Side-chain substitutions in a nanobody against a Nonomuraea anti-sigma factor antagonist

The starting design was a 124-residue nanobody modelled against an anti-sigma factor antagonist from Nonomuraea, possibly a single domain of that protein.

Target sequence: MQRGDSDALVRLTGDLDKLTAPLLKDALVRLFTEGRVAVVIDVAELDFCDSSGLWVLVEHQRRVSAHAGSLGIVNVHGVLQRVLDVTGLKAAFDRVVPAEL

Starting design: EVQLVESGGGVVQPGGSLRLSCAASGFTFDYYTMYWYRQAAGIERELIASISSRGRIYYVDSVKGRFTISRDNSENTMYLQMNSLRAEDTGLYYCAATEDEGGLTVMVEDDLYWGQGTLVTVSS

The predicted pose of the binder on its target:
């Protein structure tokens, strides 16, 4: 089991879509190569997320899970919350926490 | 070299106000998201406010309505106006920065540049 001392908190601000998804993927892969596999993504400031963005999150959960890691998402709201609810994909993540009202 | 220097901390009574400044150098300020963090004794640092390069602002609920973050790109400086201060606002206040790109900021705390902090004490 490869789990260093790292917990990684990743805060997303703006729009996660086809144009920006590679930026998130690159950051997550970098964390993975550093052995930081317990990742929490804070989406309080995320205004938009489409299927390209969701795919990056699912792919990374699969990646870290294969190495005794985890991917949680906190402060879920807006479009991402609705997509996760409709698709049932919140079950794919180790932890999904809605934003407080 | 990237440097962030906080100033404006001090001792103030409850209900009082302070204005913190964060002077930045060593990078192109206009392309950075700026953050204020706070650390009370015995507690880990917490994010309290942020302002993106495009001016998008976030506050944690405990300061919303009392604190105002702003930036002056011509002076490479970020500010935090703190009003209606309470004893629980006591702590060391840090500015932090990360580069942002296009329509998304991906912030990993280990990638942040940090200042040294400025102390705010709220006591009667």
């Amino acid at each position: 089991m490869q789990r260093g001392d790292s917990d990684a908190l990743v805060r997303l601000t703006g729009d996660l879509d086809k144009l920006t998804a590679p930026l998130l993927k690159d950051a997550l892969v970098r964390l993975f190569t550093e052995g930081r596999v317990a990742v929490v993504i804070d989406v309080a400031e995320l205004d938009f997320c489409d299927s390209s963005g969701l795919w990056v999150l699912v792919e990374h959960q699969r990646r870290v899970s294969a190495h005794a890691g985890s991917l949680g998402i906190v402060n879920v709201h807006g479009v991402l919350q609705r997509v996760l609810d409709v698709t049932g994909l919140k079950a794919a993540f180790d932890r999904v926490v809605p934003a407080e009202l | 070299e990237v440097q962030l220097v906080e100033s404006g901390g001090g001792v103030v009574q409850p209900g009082g106000s302070l204005r913190l400044s964060c002077a930045a150098s060593g990078f192109t300020f206009d392309y950075y998201t700026m953050y204020w963090y706070r650390q009370a004794a015995g507690i880990e640092r917490e994010l309290i406010a942020s302002i993106s390069s495009r001016g998008r602002i976030y506050y944690v609920d405990s300061v919303k309505g009392r604190f105002t973050i702003s930036r002056d790109n011509s002076e490479n400086t970020m500010y935090l106006q703190m009003n209606s201060l309470r004893a629980e606002d006591t702590g060391l206040y840090y500015c932090a920065a990360t580069e942002d790109e296009g329509g998304l900021t991906v912030m990993v705390e280990d990638d942040l540049y940090w200042g040294q902090g400025t102390l705010v004490t709220v006591s009667s």

All structures and outcomes here came from computation, not from measurement. Residues are numbered sequentially along each chain, without an antibody numbering scheme.

The binder's CDR3 loop lay along a target strand and the adjoining loop, with Gly103, Thr105 and Met107 forming backbone hydrogen bonds to target Asp15, Thr13 and Arg11, respectively. Binder Leu104 and Val106 rested against a neighbouring helix, and Asp110 paired with target Arg36. In CDR2, Ser50, Arg56 and Tyr58 gathered around target Glu45, while framework Leu47 touched target Arg11. This design served as the first lead.

1. The binder with T105W carried tryptophan in place of the threonine whose backbone bonded to target Thr13. It was a weaker predicted hit than the current lead. No reliable pose emerged, so a poor fit of the bulky indole beside the strand was only a possibility.

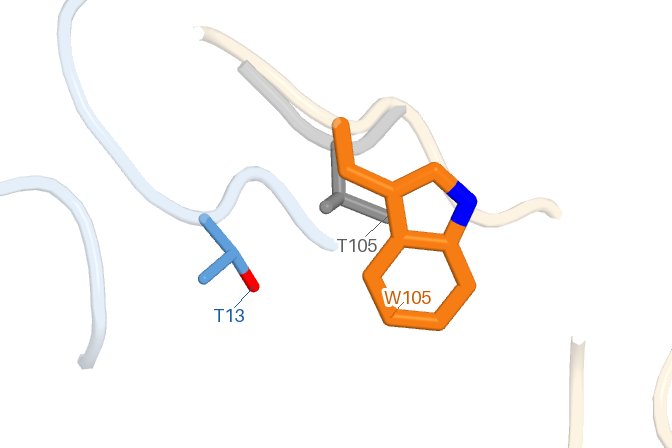
T105W beside target Thr13, with the old side chain in gray, the new one in orange and target residues in blue. In every panel, a dashed line is a polar contact in that particular model; a bond that most other predictions lack is treated as absent in the text.

2. Let's talk about E109D, which shortened a CDR3 glutamate resting on target Leu9. Predicted binding hardly changed, and the substitution was not kept. Asp109 hydrogen-bonded to the Leu9 backbone and paired with target Arg36, while binder Asp110 switched from Arg36 to target Arg11. Binder Leu104 gained target Leu16, but Leu47 lost Arg11, so gains and losses may have cancelled.

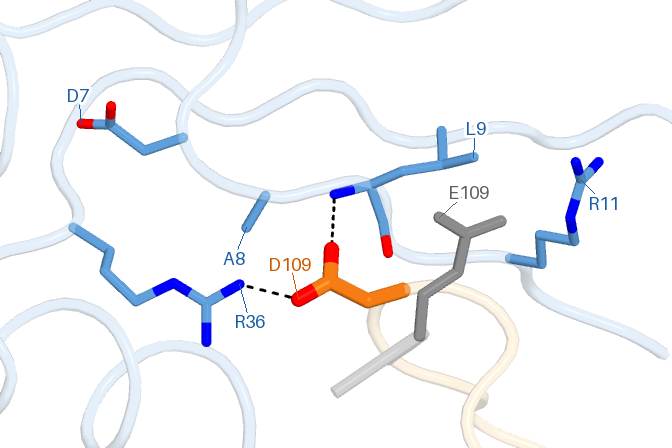
E109D with target Leu9, Arg11 and Arg36.

3. Note on M107Y: tyrosine replaced the CDR3 methionine that lay against target Arg11 and bonded to its backbone. Predicted binding went down. The pose was uncertain, but a rigid ring may have followed the arginine less well than a flexible chain.

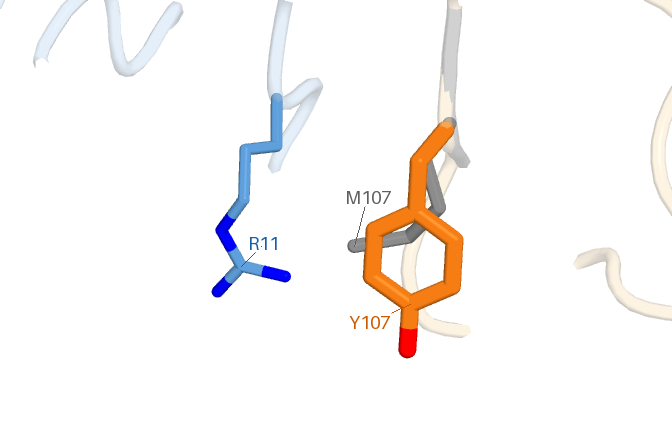
M107Y beside target Arg11.

4. The binder with T105Q had glutamine where threonine had paired with the backbone of target Thr13. It was computed to be a weaker hit than the current lead. Its contacts could not be assigned with confidence, though polarity alone seemed insufficient here.

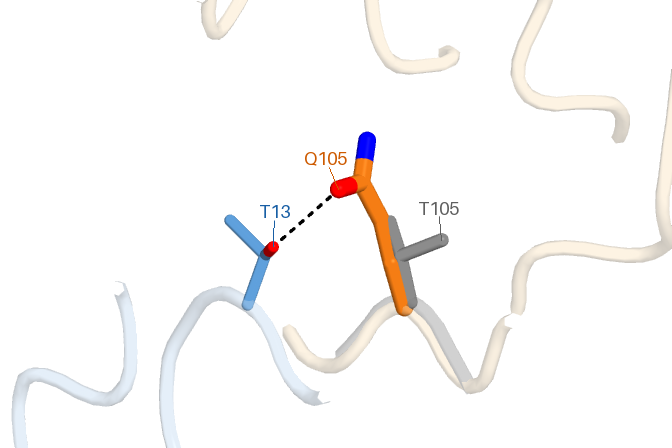
T105Q beside target Thr13.

5. Let's talk about T105Y, which put a phenol ring on that same position opposite target Thr13. It hurt predicted binding severely and gave no dependable pose. Threonine's small, beta-branched side chain favors an extended backbone, and losing it may have unsettled the strand pairing.

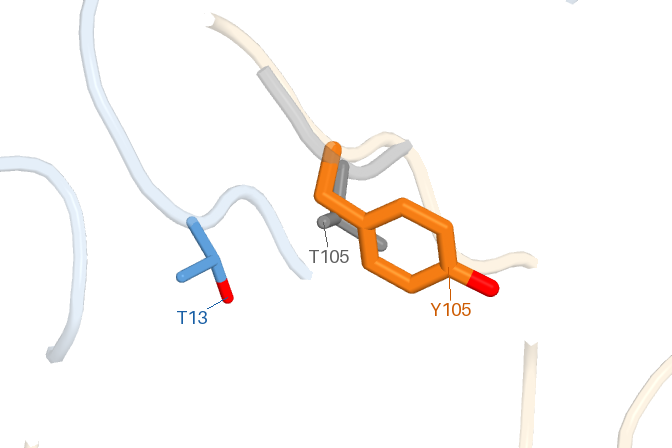
T105Y beside target Thr13.

6. Note on E109R: this reversed the charge of the CDR3 residue touching target Leu9. Predicted binding stayed put, as did the current lead. Arg109 still touched Leu9 and added a backbone hydrogen bond to it, suggesting that the sign of the charge mattered little.

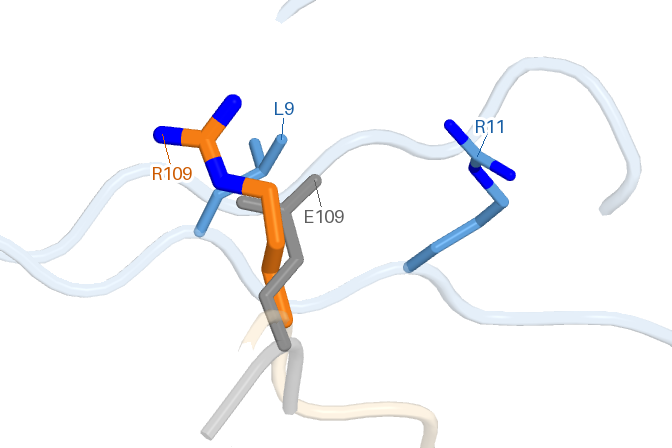
E109R with target Leu9 and Arg11.

7. The binder with D111E lengthened a CDR3 aspartate that had no steady target contact. It was a stronger predicted hit and became the current lead. Glu111 formed salt bridges with target Arg30 and Arg36. The extra methylene probably brought the carboxylate within reach of both, outweighing repulsion from nearby target Glu34.

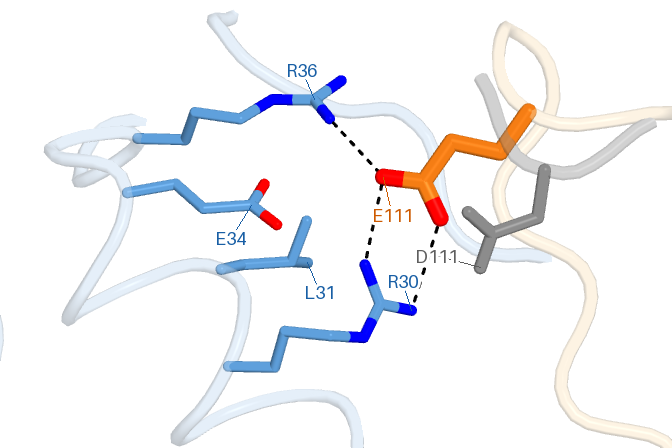
D111E with target Arg30, Leu31, Glu34 and Arg36.

8. Let's talk about E109I, replacing a glutamate that now both touched target Leu9 and bonded to its backbone. It hurt predicted binding. Ile109 kept both interactions, so the contacts did not explain the decline.

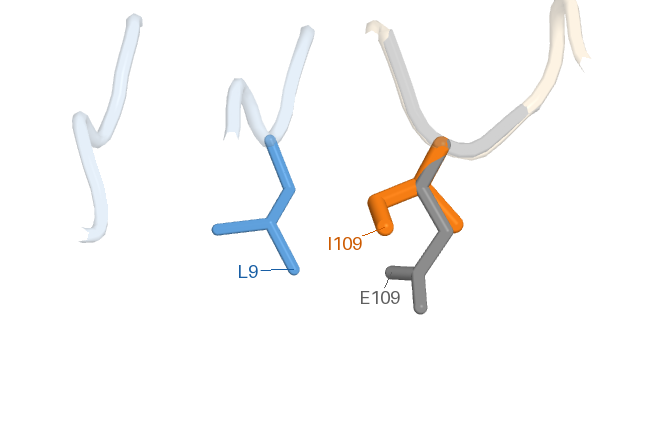
E109I beside target Leu9.

9. Note on T105E: an acid replaced the threonine paired with target Thr13. Predicted binding fell sharply. Glu105 kept the backbone bond and added packing and another hydrogen bond to Thr13, leaving the loss unexplained by contacts. Every replacement tried here was larger than threonine and lacked its beta branch, which may have been the shared problem.

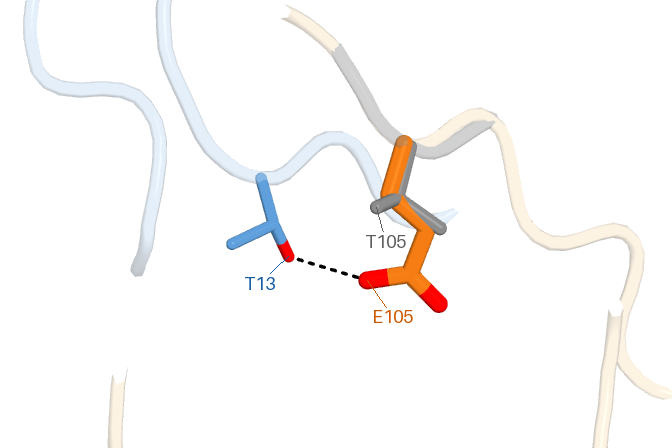
T105E beside target Thr13.

10. The binder with Y58F lost the hydroxyl from a CDR2 ring lying against target Glu45. It was predicted to be a comparable hit to the current lead and was not kept. Phe58 made the same contact, suggesting that the hydroxyl contributed little.

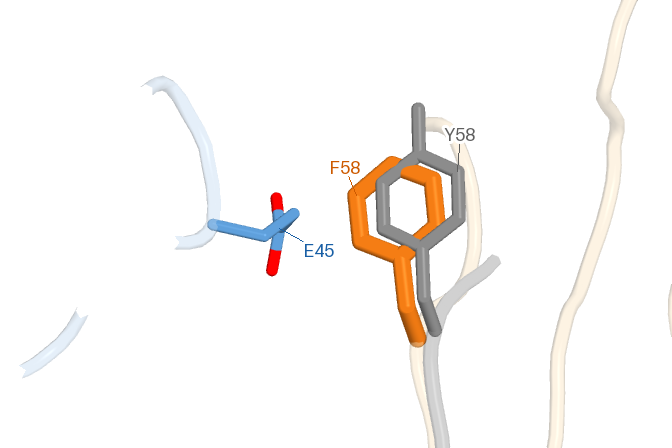
Y58F beside target Glu45.

11. Let's talk about V108T, which exchanged a methyl for a hydroxyl on the CDR3 valine touching target Leu31. It hurt modelled binding. Thr108 only grazed target Leu9, Val10 and Leu31, and binder Glu109 lost its packing and backbone bond with Leu9. This nonpolar patch probably offered little compensation for stripping water from a hydroxyl.

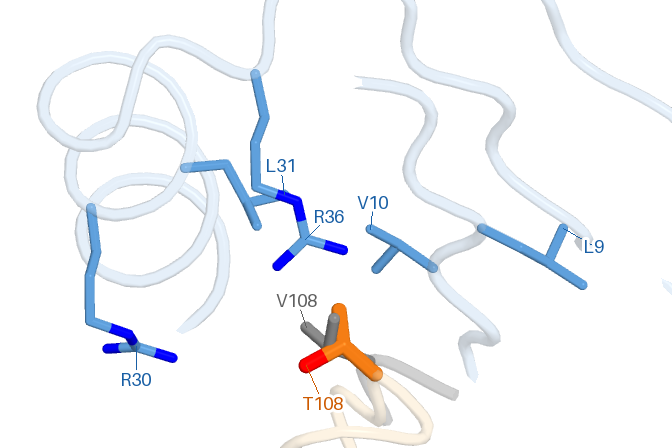
V108T with target Leu9, Val10 and Leu31.

12. Note on E101T: threonine replaced a CDR3 glutamate lying against Leu23 of the target helix. Predicted binding went up, and the current lead became E101T+D111E. Thr101 scarcely reached Leu23, so the benefit may have come from withdrawing a long, charged side chain from a hydrophobic surface.

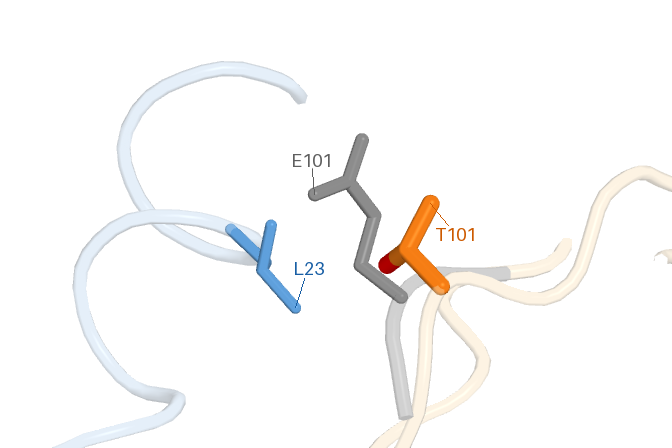
E101T beside target Leu23.

13. The binder with V106Y enlarged the CDR3 valine nestled against target Leu12, Leu23 and Leu24. It was a comparable hit in the predictions, and valine stayed. Tyr106 kept Leu23 and reached target Ala27 but lost Leu12 and Leu24, while binder Tyr58 gained target Arg11. This looked like an even exchange of packing.

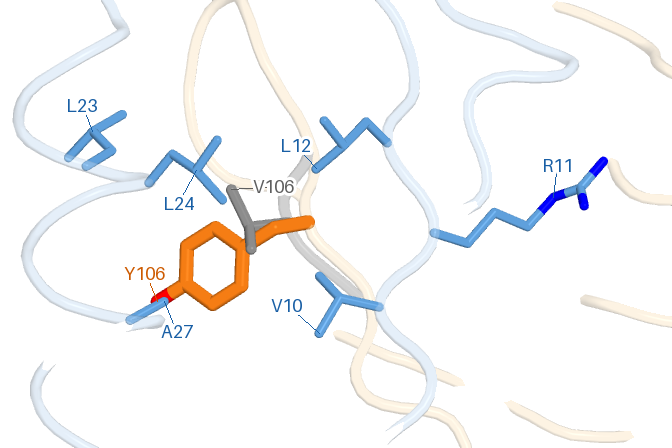
V106Y with target Leu12, Leu23, Leu24 and Ala27.

14. Let's talk about V108T in the E101T+D111E background, where the valine only brushed target Leu9, Val10, Arg30, Leu31 and Arg36. It hurt predicted binding badly, and no trustworthy pose resulted. Even with such light contact, the position seemed to need a nonpolar side chain.

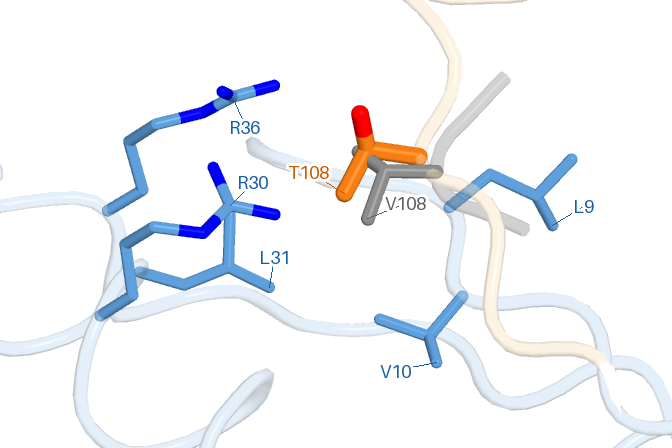
V108T with target Leu9, Val10, Arg30, Leu31 and Arg36.

15. Note on T101I: isoleucine replaced the threonine that skimmed target Leu23. Predicted binding dropped steeply. Ile101 pressed against Leu23, but binder Leu47 lost target Arg11 and binder Ser50 lost its hydrogen bond to target Glu45. Both glutamate and isoleucine packed here and fared worse than threonine, so extra bulk may have interfered with how the binder sat.

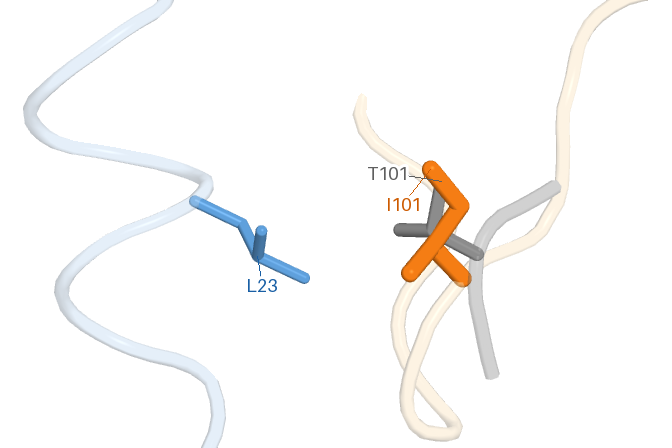
T101I beside target Leu23.

16. The binder with D110R reversed the charge of the CDR3 aspartate paired with target Arg36. It was a far weaker predicted hit than the current lead. Arg110 put positive charge near Arg36, while binder Ser50 lost its bond to target Glu45 and binder Glu109 its packing with target Leu9. Turning attraction into repulsion was the likely cause.

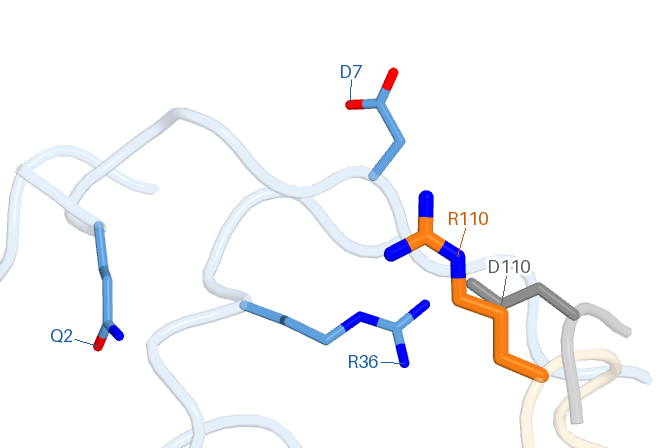
D110R with target Gln2, Asp7 and Arg36.

17. Let's talk about T33L, at a CDR1 threonine with no consistent target contact. It helped predicted binding, making T33L+E101T+D111E the current lead. Leu33 reached target Thr13, and binder Val106 added contact with target Ala27. The longer nonpolar side chain plausibly filled a gap over the target strand.

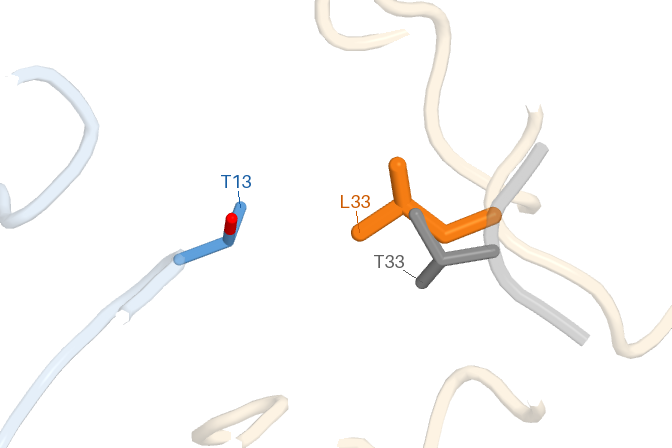
T33L beside target Thr13.

18. Note on L33F: an aromatic ring replaced the leucine resting on target Thr13. Predicted binding held about level, and leucine was retained. Phe33 still touched Thr13. Binder Arg56 and Tyr58 gained target Thr13 and Arg11, respectively, while Val106 and Val108 lost target Ala27 and Leu31, apparently trading helix contacts for strand contacts.

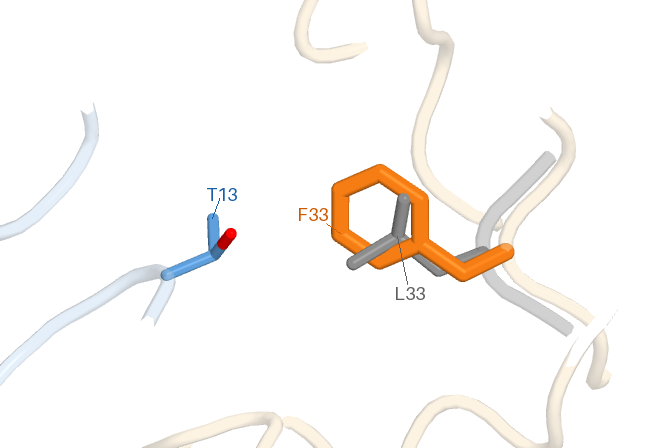
L33F beside target Thr13.

19. The binder with E111L had leucine in place of the glutamate that bridged target Arg30 and Arg36 near Glu34. It was a much weaker predicted hit than the current lead. Leu111 found no stable partner, and binder Val108 lost target Leu31. As with aspartate, the likely shortcoming was the lack of a charge reaching the arginines.

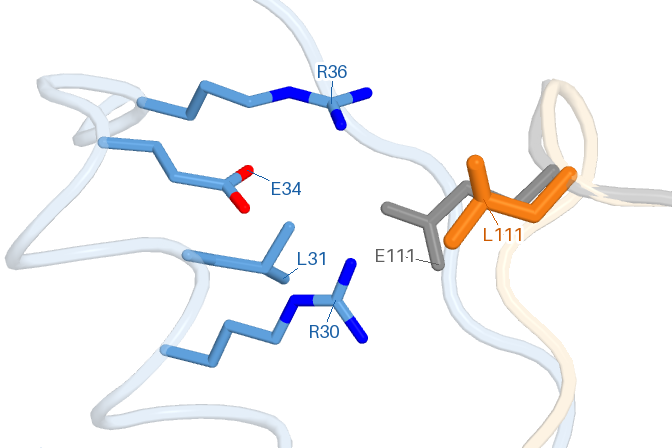
E111L with target Arg30, Leu31, Glu34 and Arg36.

The best design overall was T33L+E101T+D111E. Its predicted binding was far better than that of the start, and its interface was modelled with confidence.

Final design: EVQLVESGGGVVQPGGSLRLSCAASGFTFDYYLMYWYRQAAGIERELIASISSRGRIYYVDSVKGRFTISRDNSENTMYLQMNSLRAEDTGLYYCAATEDTGGLTVMVEDELYWGQGTLVTVSS

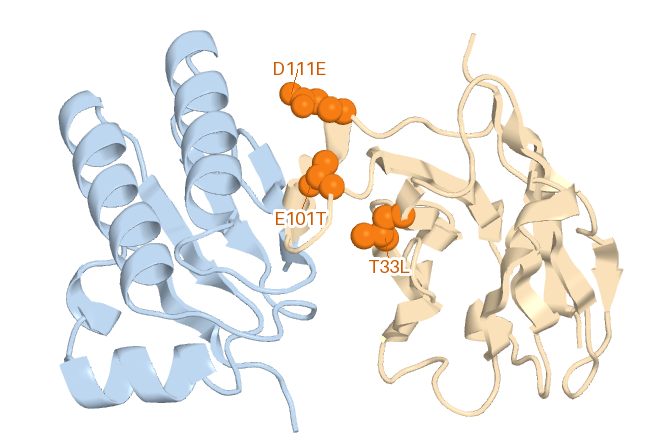
The final complex, with the target in pale blue, the binder in pale orange and the side chains of T33L+E101T+D111E as orange spheres.

For this target, the predictions favored a CDR3 whose backbone paired with target Leu9, Arg11, Thr13 and Asp15, carrying compact Thr105, flexible Met107 and nonpolar Val108. They favored acidic Asp110 and Glu111 facing target Arg36, with the glutamate long enough to reach Arg30 too. A small residue suited binder position 101, and leucine or phenylalanine suited position 33 over target Thr13. Binder Ser50 and Arg56 supplied polar partners for target Glu45, and Arg56 also for Asp47, although neither was varied.

There was latitude for either ring tried at binder position 58, valine or tyrosine at 106, and either charge at 109. The predictions argued against larger residues at 101 and 105, tyrosine at 107, threonine at 108, isoleucine at 109, a positive charge at 110, and a short or uncharged side chain at 111.